Recognition of a DUF503 domain by a nanobody

A tyrosine, set between two acidic residues in a target strand, marks the place where two binder loops meet. The target is a DUF503 domain-containing protein from unclassified Spirochaetota, and the binder is a nanobody. Every structure and outcome here comes from computation, with nothing measured in the laboratory.

Target sequence: MKVLVSKLVFIIPYSSSLKDKRNIIRAIKDRVWSKFRASISEVEEQNSIQRAVLGLVYVSNDSKLLESLLSKIIDMLETSFPGLIHDYEYYVETH

Starting nanobody: QVQLVESGGGSVQAGGSLRLSCAASGRTISDYNMAWFRQAPGKERENVAVIRALGDSAYYAESVKGRFTISRDNAKNTVYLQMNSLKPEDTAVYYCAAIRLGRLSRDNLAAYDYWGQGTQVTVSS

Folding the sequences together gives this model.
């Protein structure tokens, strides 16, 4: 069993309130779920107006499929929410 | 171990173009996200561009968007920075850097595992 585990760091310079950030994060989460069925949630910096850290997981038996999936998710996010991803990290864990 | 060697720097008039090359040896760059950084005299080293090993996107500093293009050629084990519409503010030493696949950072210098020696770019008005 292979598990993709990722943290994605977003910086949203035009967000002026926690409500603004939460609306943008909800849109990101909904797009990732609807297109890829990957589990995604805000895991750090919930009280920051302009910065968010989202955790993402997905399960498969194929490590290359999981890396390709993350690459496609990042491509979609750069198309739909350009320039918001600032940093990311991922691993593929074997269980 | 990866070794990175930059080339293609030089002097150019404002509005001109240069193409920087970063030749890698030791390991294939297909396992790395690659970046260009620059450092002007008296300033901190700053990110210019990052290109992912997997996927279609690259990231650019706001000051260079639309003028600079990062690209990679895995077969030649080389990363490029095409610099168009150069300005005197682009005068700096340009460094190539590599970070292992699985991590990407636009601003954290300490995240990068390997660095080149740099190549000087001078833009005169």
């Amino acid at each position: 069993m292979k598990v993709l585990v990722s943290k994605l760091v977003f910086i949203i310079p035009y967000s002026s309130s926690l409500k603004d950030k939460r609306n943008i994060i909800r849109a990101i989460k909904d797009r990732v779920w609807s297109k890829f069925r990957a589990s995604i949630s805000e895991v750090e910096e919930q009280n920051s107006i302009q910065r968010a850290v989202l955790g993402l997981v997905y399960v498969s038996n194929d490590s290359k499929l999981l890396e390709s999936l993350l690459s496609k998710i990042i491509d979609m996010l750069e198309t739909s929410f350009p320039g918001l991803i600032h940093d990311y990290e991922y691993y593929v864990e074997t269980h | 171990q990866v070794q990175l060697v930059e080339s293609g720097g030089g002097s150019v008039q404002a509005g001109g173009s240069l193409r920087l090359s970063c030749a890698a040896s030791g390991r294939t760059i297909s396992d790395y996200n690659m970046a260009w950084f620059r450092q002007a005299p008296g300033k901190e080293r700053e990110n210019v561009a990052v290109i992912r090993a997997l996927g279609d996107s690259a990231y650019y500093a706001e000051s260079v968007k639309g003028r600079f293009t990062i690209s990679r050629d895995n077969a030649k084990n080389t990363v490029y920075l095409q610099m168009n519409s150069l300005k005197p503010e682009d005068t700096a030493v340009y460094y190539c850097a590599a970070i292992r696949l699985g991590r990407l950072s636009r601003d954290n210098l300490a995240a990068y595992d390997y660095w080149g020696q740099g190549t000087q770019v001078t833009v005169s008005s």

Numbering is sequential along each chain, not by an antibody scheme. The tyrosine is target Y88, in the strand running from H86 to Y91. Beside it lies a target helix bearing E67, S71, I74, D75 and E78. The binder's CDR2 loop (contact positions 52 to 59) faces the helix, while CDR3 (positions 101 to 107) follows the strand. Each variant edits the working design, the best so far, and is compared with it.

1. G55N/R106Q edits both loops. The backbone of G55 hydrogen-bonds to target S71, while R106 packs on target H86 and bonds to I85 and D87. The variant scores far below the working design. No reliable pose emerges, so lost arginine contacts and lost glycine flexibility both remain possible causes.

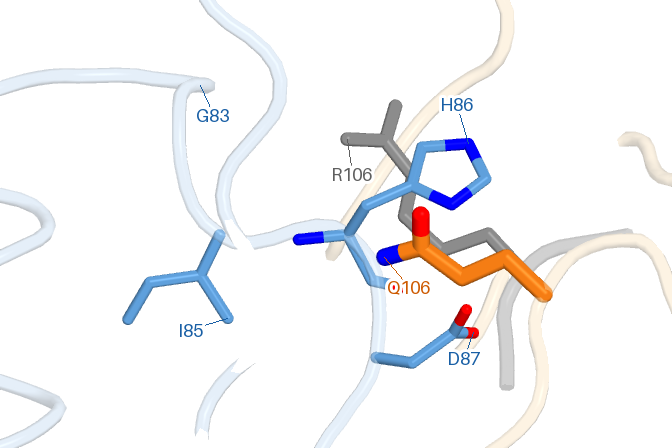
R106Q overlaid on the earlier pose near target G83, I85, H86 and D87, with the old side chain gray, the new one orange and target residues blue. In every panel, a dashed line is a polar contact in that particular model; a bond that most other predictions lack is treated as absent in the text.

2. R52L/Y59F changes two polar contacts with the helix. R52 forms a salt bridge with target D75 and packs on I74 and Y88; Y59 rests on target E78 and hydrogen-bonds to it. The modelled interaction gets much weaker, and the binder cannot be placed with confidence. Leucine offers no charge and phenylalanine no hydroxyl, so either loss could matter.

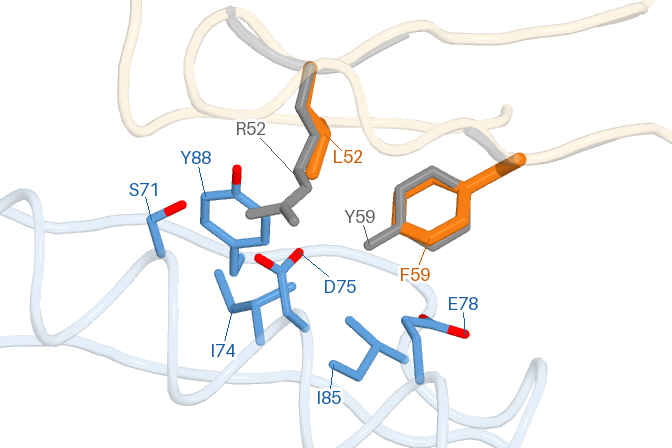
R52L/Y59F overlaid on the earlier pose, with target I74, D75, E78 and Y88.

3. R103T/R106F replaces two CDR3 arginines. R103 forms a salt bridge with target E89, and R106 contacts target I85, H86 and D87. The result falls far below the working design, with no dependable pose. Removing two positive charges beside an acidic strand is a plausible cause.

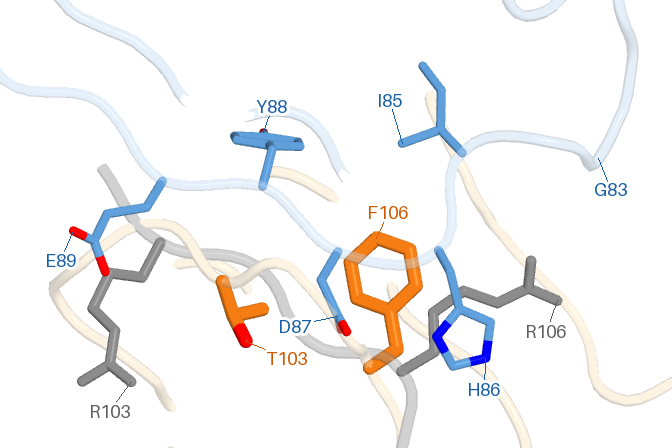
R103T/R106F overlaid on the earlier pose along target I85 to E89.

4. R103K/R106S edits the same pair, the partners of target E89 and of I85 to D87. The modelled interaction weakens sharply, and its geometry is uncertain. Lysine preserves the charge at 103, so suspicion leans toward the shortened side chain at 106.

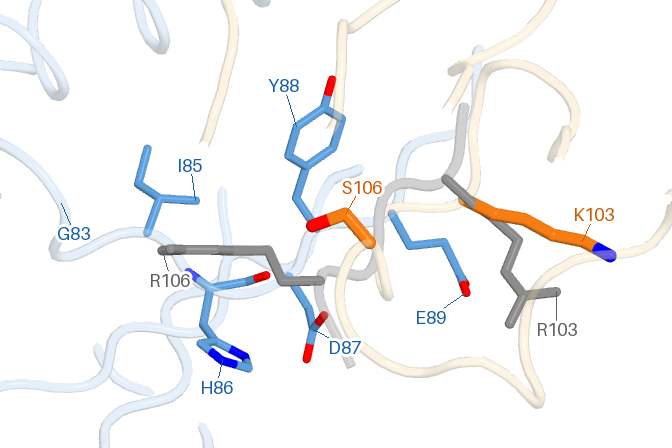
R103K/R106S overlaid on the earlier pose beside target H86, D87 and E89.

5. D56N/R106S combines a serine in place of the arginine on target H86 with a CDR2 edit. D56 bonds through its backbone to target D75, although their negative charges lie close together. This variant scores far lower and yields no trustworthy pose. Any relief of that repulsion seems insufficient to offset the loss of R106, though the edits are not separated.

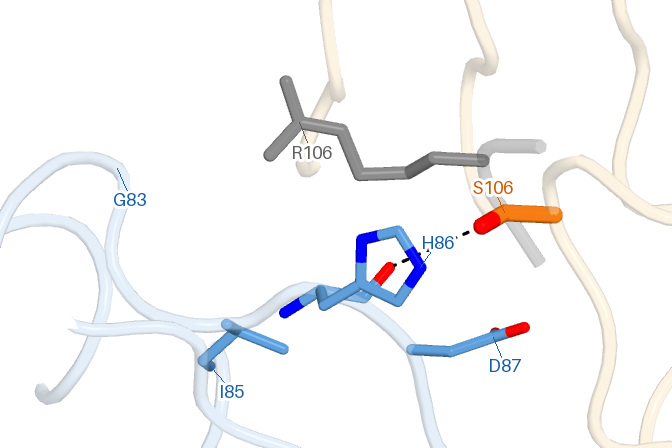
R106S near target G83, I85, H86 and D87.

6. G102F/R103K edits neighbours in CDR3. G102 makes a backbone-to-backbone hydrogen bond with target Y90, and R103 pairs with target E89. The modelled interaction gets stronger, and this becomes the working design. F102 keeps the backbone bond and adds packing on Y90, while K103 rests against E89 without the salt bridge. Binder L101 now also packs on Y90, and R106 bonds to the backbone of target G83. Covering the tyrosine ring with nonpolar groups probably helps, although both edits share the result.

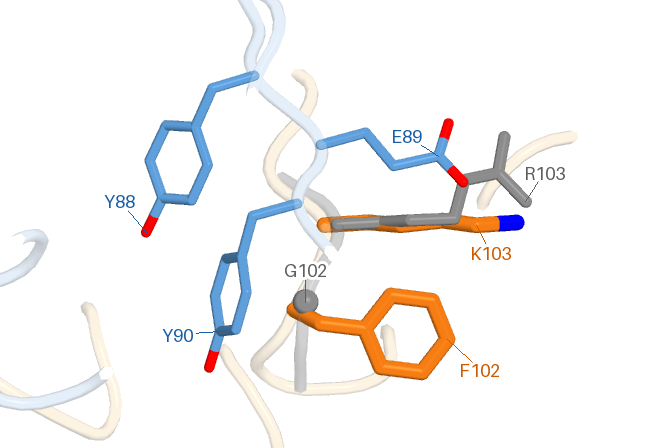
G102F/R103K with target Y88, E89 and Y90.

7. S57A/Y59F removes two CDR2 hydroxyls. Both old residues pack on target E78, and Y59 also hydrogen-bonds to it. The variant scores above the working design and replaces it. A57 and F59 still touch E78; the A57 backbone now bonds to target D75, and F59 reaches target I85. Binder R52 packs against Y88, while R106 gives up its bond to G83. Nonpolar packing appears to compensate for the lost bond to E78. Since Y59F is tolerated here, R52L becomes the likelier culprit in variant 2.

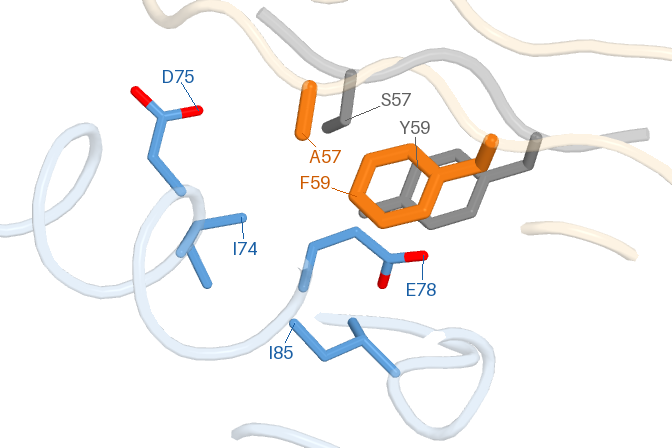
S57A/Y59F with target I74, D75, E78 and I85.

8. R52S/S105N alters a polar contact in each loop. R52 now bonds to the backbone of target S71, besides pairing with D75 and packing on I74 and Y88; S105 hydrogen-bonds to target D87. The modelled interaction becomes far weaker, with no credible pose. Serine probably cannot span helix and strand as arginine does, and the larger N105 may add to the cost.

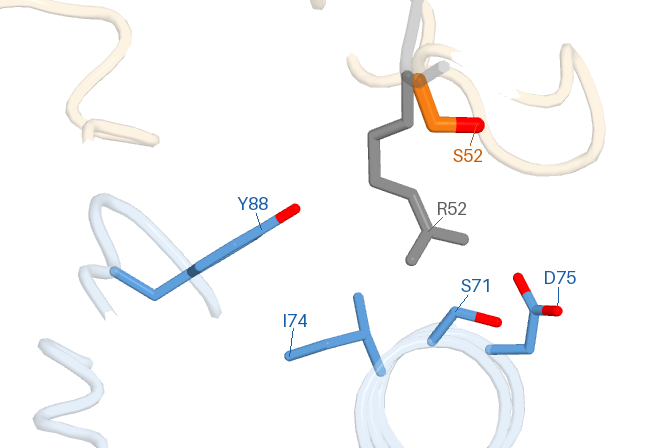
R52S overlaid on the earlier pose among target S71, I74, D75 and Y88.

9. L54V/F102G shortens one side chain and removes another. L54 only grazes target E67 and S71, whereas F102 packs on target Y90 and pairs with its backbone. The variant lands far below the working design. V54 gains packing and a backbone bond at S71. G102 keeps its backbone bond but loses the packing on Y90, and binder F59 loses touch with target I85. Together with variant 6, this suggests that the ring at 102 matters, though L54V may contribute.

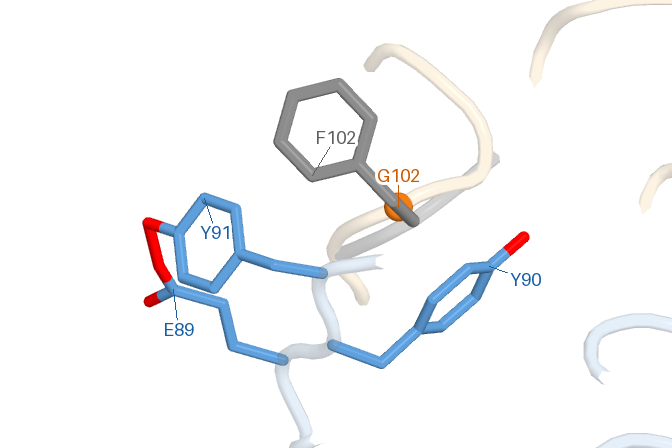
F102G beside target E89, Y90 and Y91.

10. L54W/A57V enlarges two CDR2 residues. L54 brushes target E67 and S71, and A57 packs on target E78 with its backbone bonded to D75. The modelled interaction is much weaker, and no convincing pose remains. The added bulk may crowd the loop against the helix.

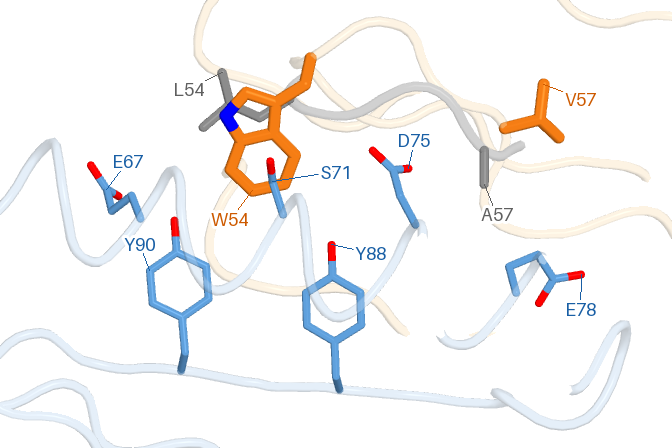
L54W/A57V overlaid on the earlier pose near target E67, S71, D75 and E78.

11. K103S/D107N neutralises two CDR3 charges. K103 lies against target E89; D107 packs on target H86, close to the like charge of D87. The variant scores well below the working design, by a large margin and without a settled pose. Losing the long, positive side chain beside E89 may outweigh any relief of repulsion.

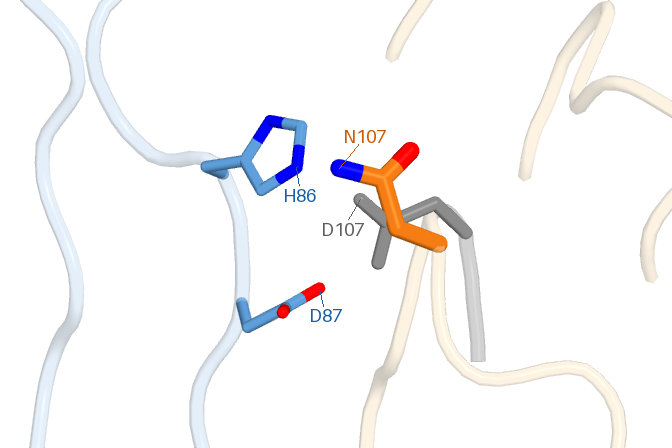
D107N with target H86 and D87.

12. G55K/A57H puts large side chains at two small positions. G55 makes only slight contact with target S71 and D75, while A57 bonds to D75 and packs on E78. A far weaker modelled interaction follows. K55 hardly engages the helix, and H57 keeps the E78 packing but loses the backbone bond. Binder D56 also loses its bond to D75, along with the nearby repulsion, and R52 its bond to S71. The loop seems to be displaced from the helix.

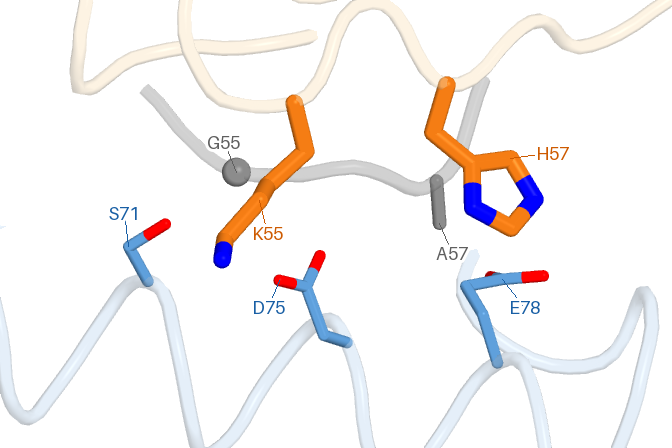
G55K/A57H with target S71, D75 and E78.

13. L101I/L104D changes two CDR3 leucines. L101 packs on target Y90, and L104 both packs on target Y88 and pairs with its backbone. The variant ranks far below the working design, leaving the pose unresolved. Aspartate seems the harsher edit, since it replaces nonpolar packing with a negative charge near target D87 and E89.

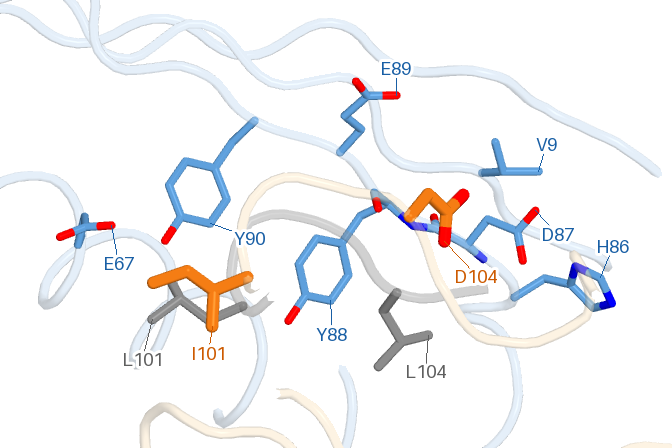
L101I/L104D overlaid on the earlier pose near target D87, Y88, E89 and Y90.

14. L54Y/G55H introduces two rings into CDR2. L54 skims target E67 and S71, and G55 skims S71 and D75. The modelled interaction weakens greatly, and the placement is unreliable. Light contact evidently need not mean spare room, and the turn may depend on glycine's flexibility.

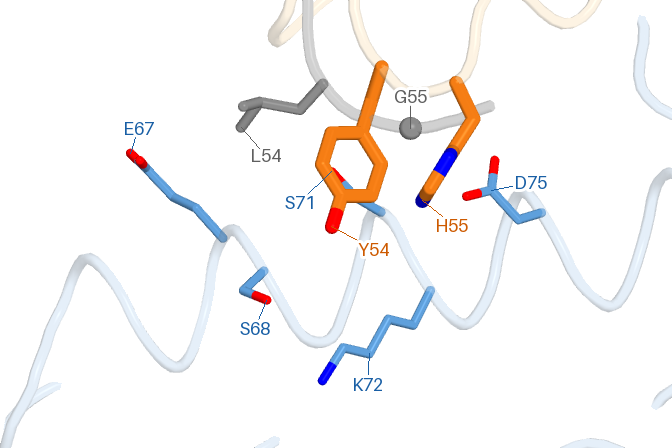
L54Y/G55H beside target E67, S68, S71, K72 and D75.

15. F102M/S105D edits two contacts with the strand. F102 packs on target Y90 and bonds to its backbone; S105 hydrogen-bonds to target D87. The variant scores far below the working design and has no well-defined pose. D105 would confront D87 with a like charge, and methionine may cover Y90 less well than a flat ring.

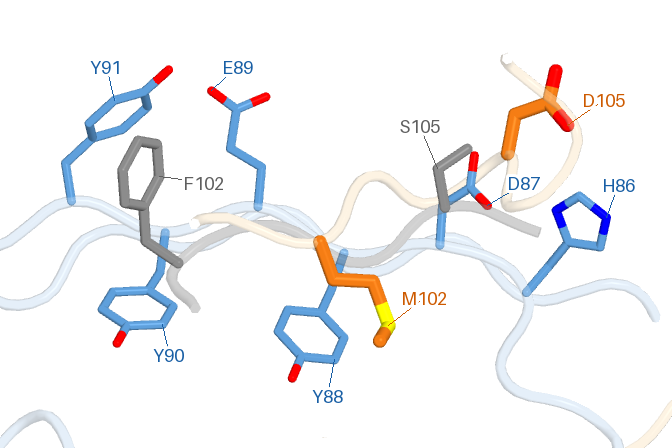
F102M/S105D overlaid on the earlier pose along target H86 to Y91.

16. R52S/F59A trims two large CDR2 residues. R52 contacts target S71, I74, D75 and Y88, and F59 covers target E78 and I85. The modelled interaction gets much weaker, with no secure placement. Both edits would strip away packing, and serine also forfeits the salt bridge.

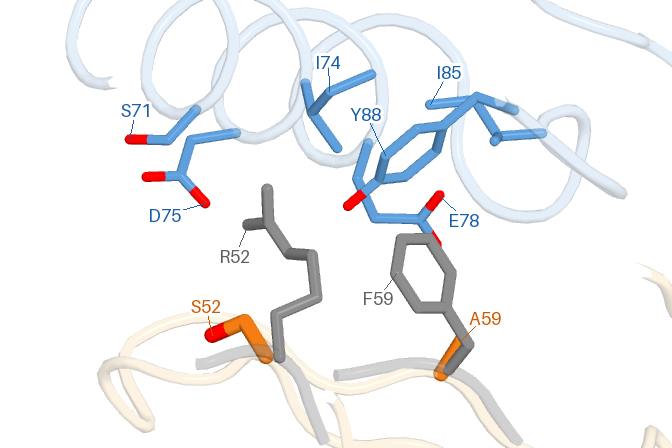
R52S/F59A overlaid on the earlier pose, with target I74, D75, E78, I85 and Y88.

17. R52E/A57D places acids at two positions that bond to target D75, through the R52 side chain and the A57 backbone. The result is far below the working design, and the binder finds no clear pose. Repulsion from target D75 and E78 is the likely reason.

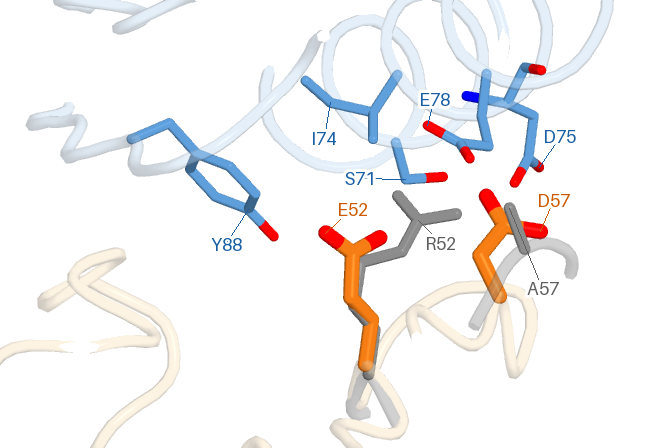
R52E/A57D overlaid on the earlier pose near target D75, E78 and Y88.

18. L101F/R106T edits both ends of the CDR3 contact. L101 packs on target Y90, while R106 packs on target H86 and makes a backbone bond with D87. The modelled interaction gets weaker, though less drastically than with earlier edits at 106. F101 still packs on Y90. T106 packs on H86 and hydrogen-bonds to its backbone and side chain, but the D87 bond goes, as does binder D107's packing on H86. The new bonds may not repay these losses and the missing positive charge.

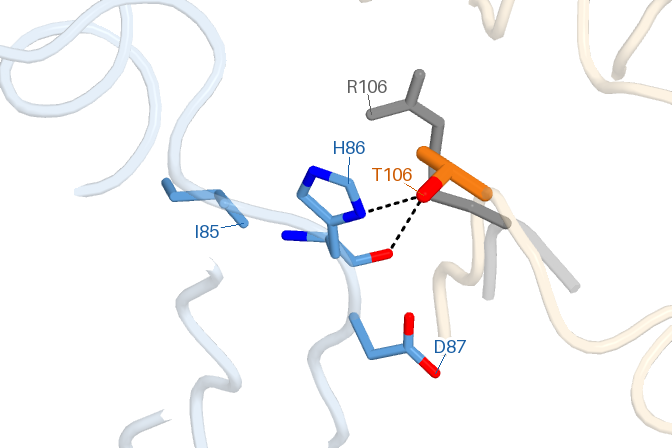
R106T with target I85, H86 and D87.

The best design is variant 7, which carries S57A/Y59F/G102F/R103K. It scores far above the starting nanobody, and its predicted interface is moderately confident.

Final nanobody: QVQLVESGGGSVQAGGSLRLSCAASGRTISDYNMAWFRQAPGKERENVAVIRALGDAAFYAESVKGRFTISRDNAKNTVYLQMNSLKPEDTAVYYCAAIRLFKLSRDNLAAYDYWGQGTQVTVSS

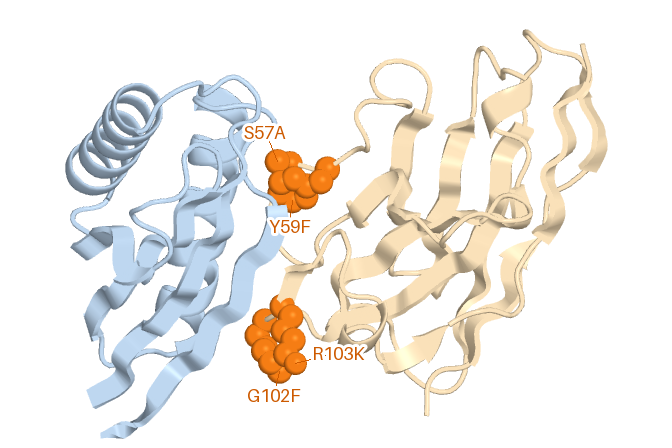
The final complex, with the target pale blue, the binder pale orange and side chains that differ from the start as orange spheres.

Along the target strand, the predictions favor backbone pairing reinforced by nonpolar side chains: binder F102 and L101 on Y90, and L104 on Y88. They also favor a long, positive residue at 103 beside target E89, a small hydrogen-bonding serine at 105 for D87, and arginine at 106 over H86. At the target helix, they favor binder R52 to pair with D75 and bridge I74 and Y88, small residues at 55 and 57, and phenylalanine at 59 against E78 and I85.

Because all edits come in pairs, these preferences are inferences. The predictions argue against extra bulk at binder positions 54, 55 and 57, against replacing R52 or R106, and against new negative charges facing this acidic surface.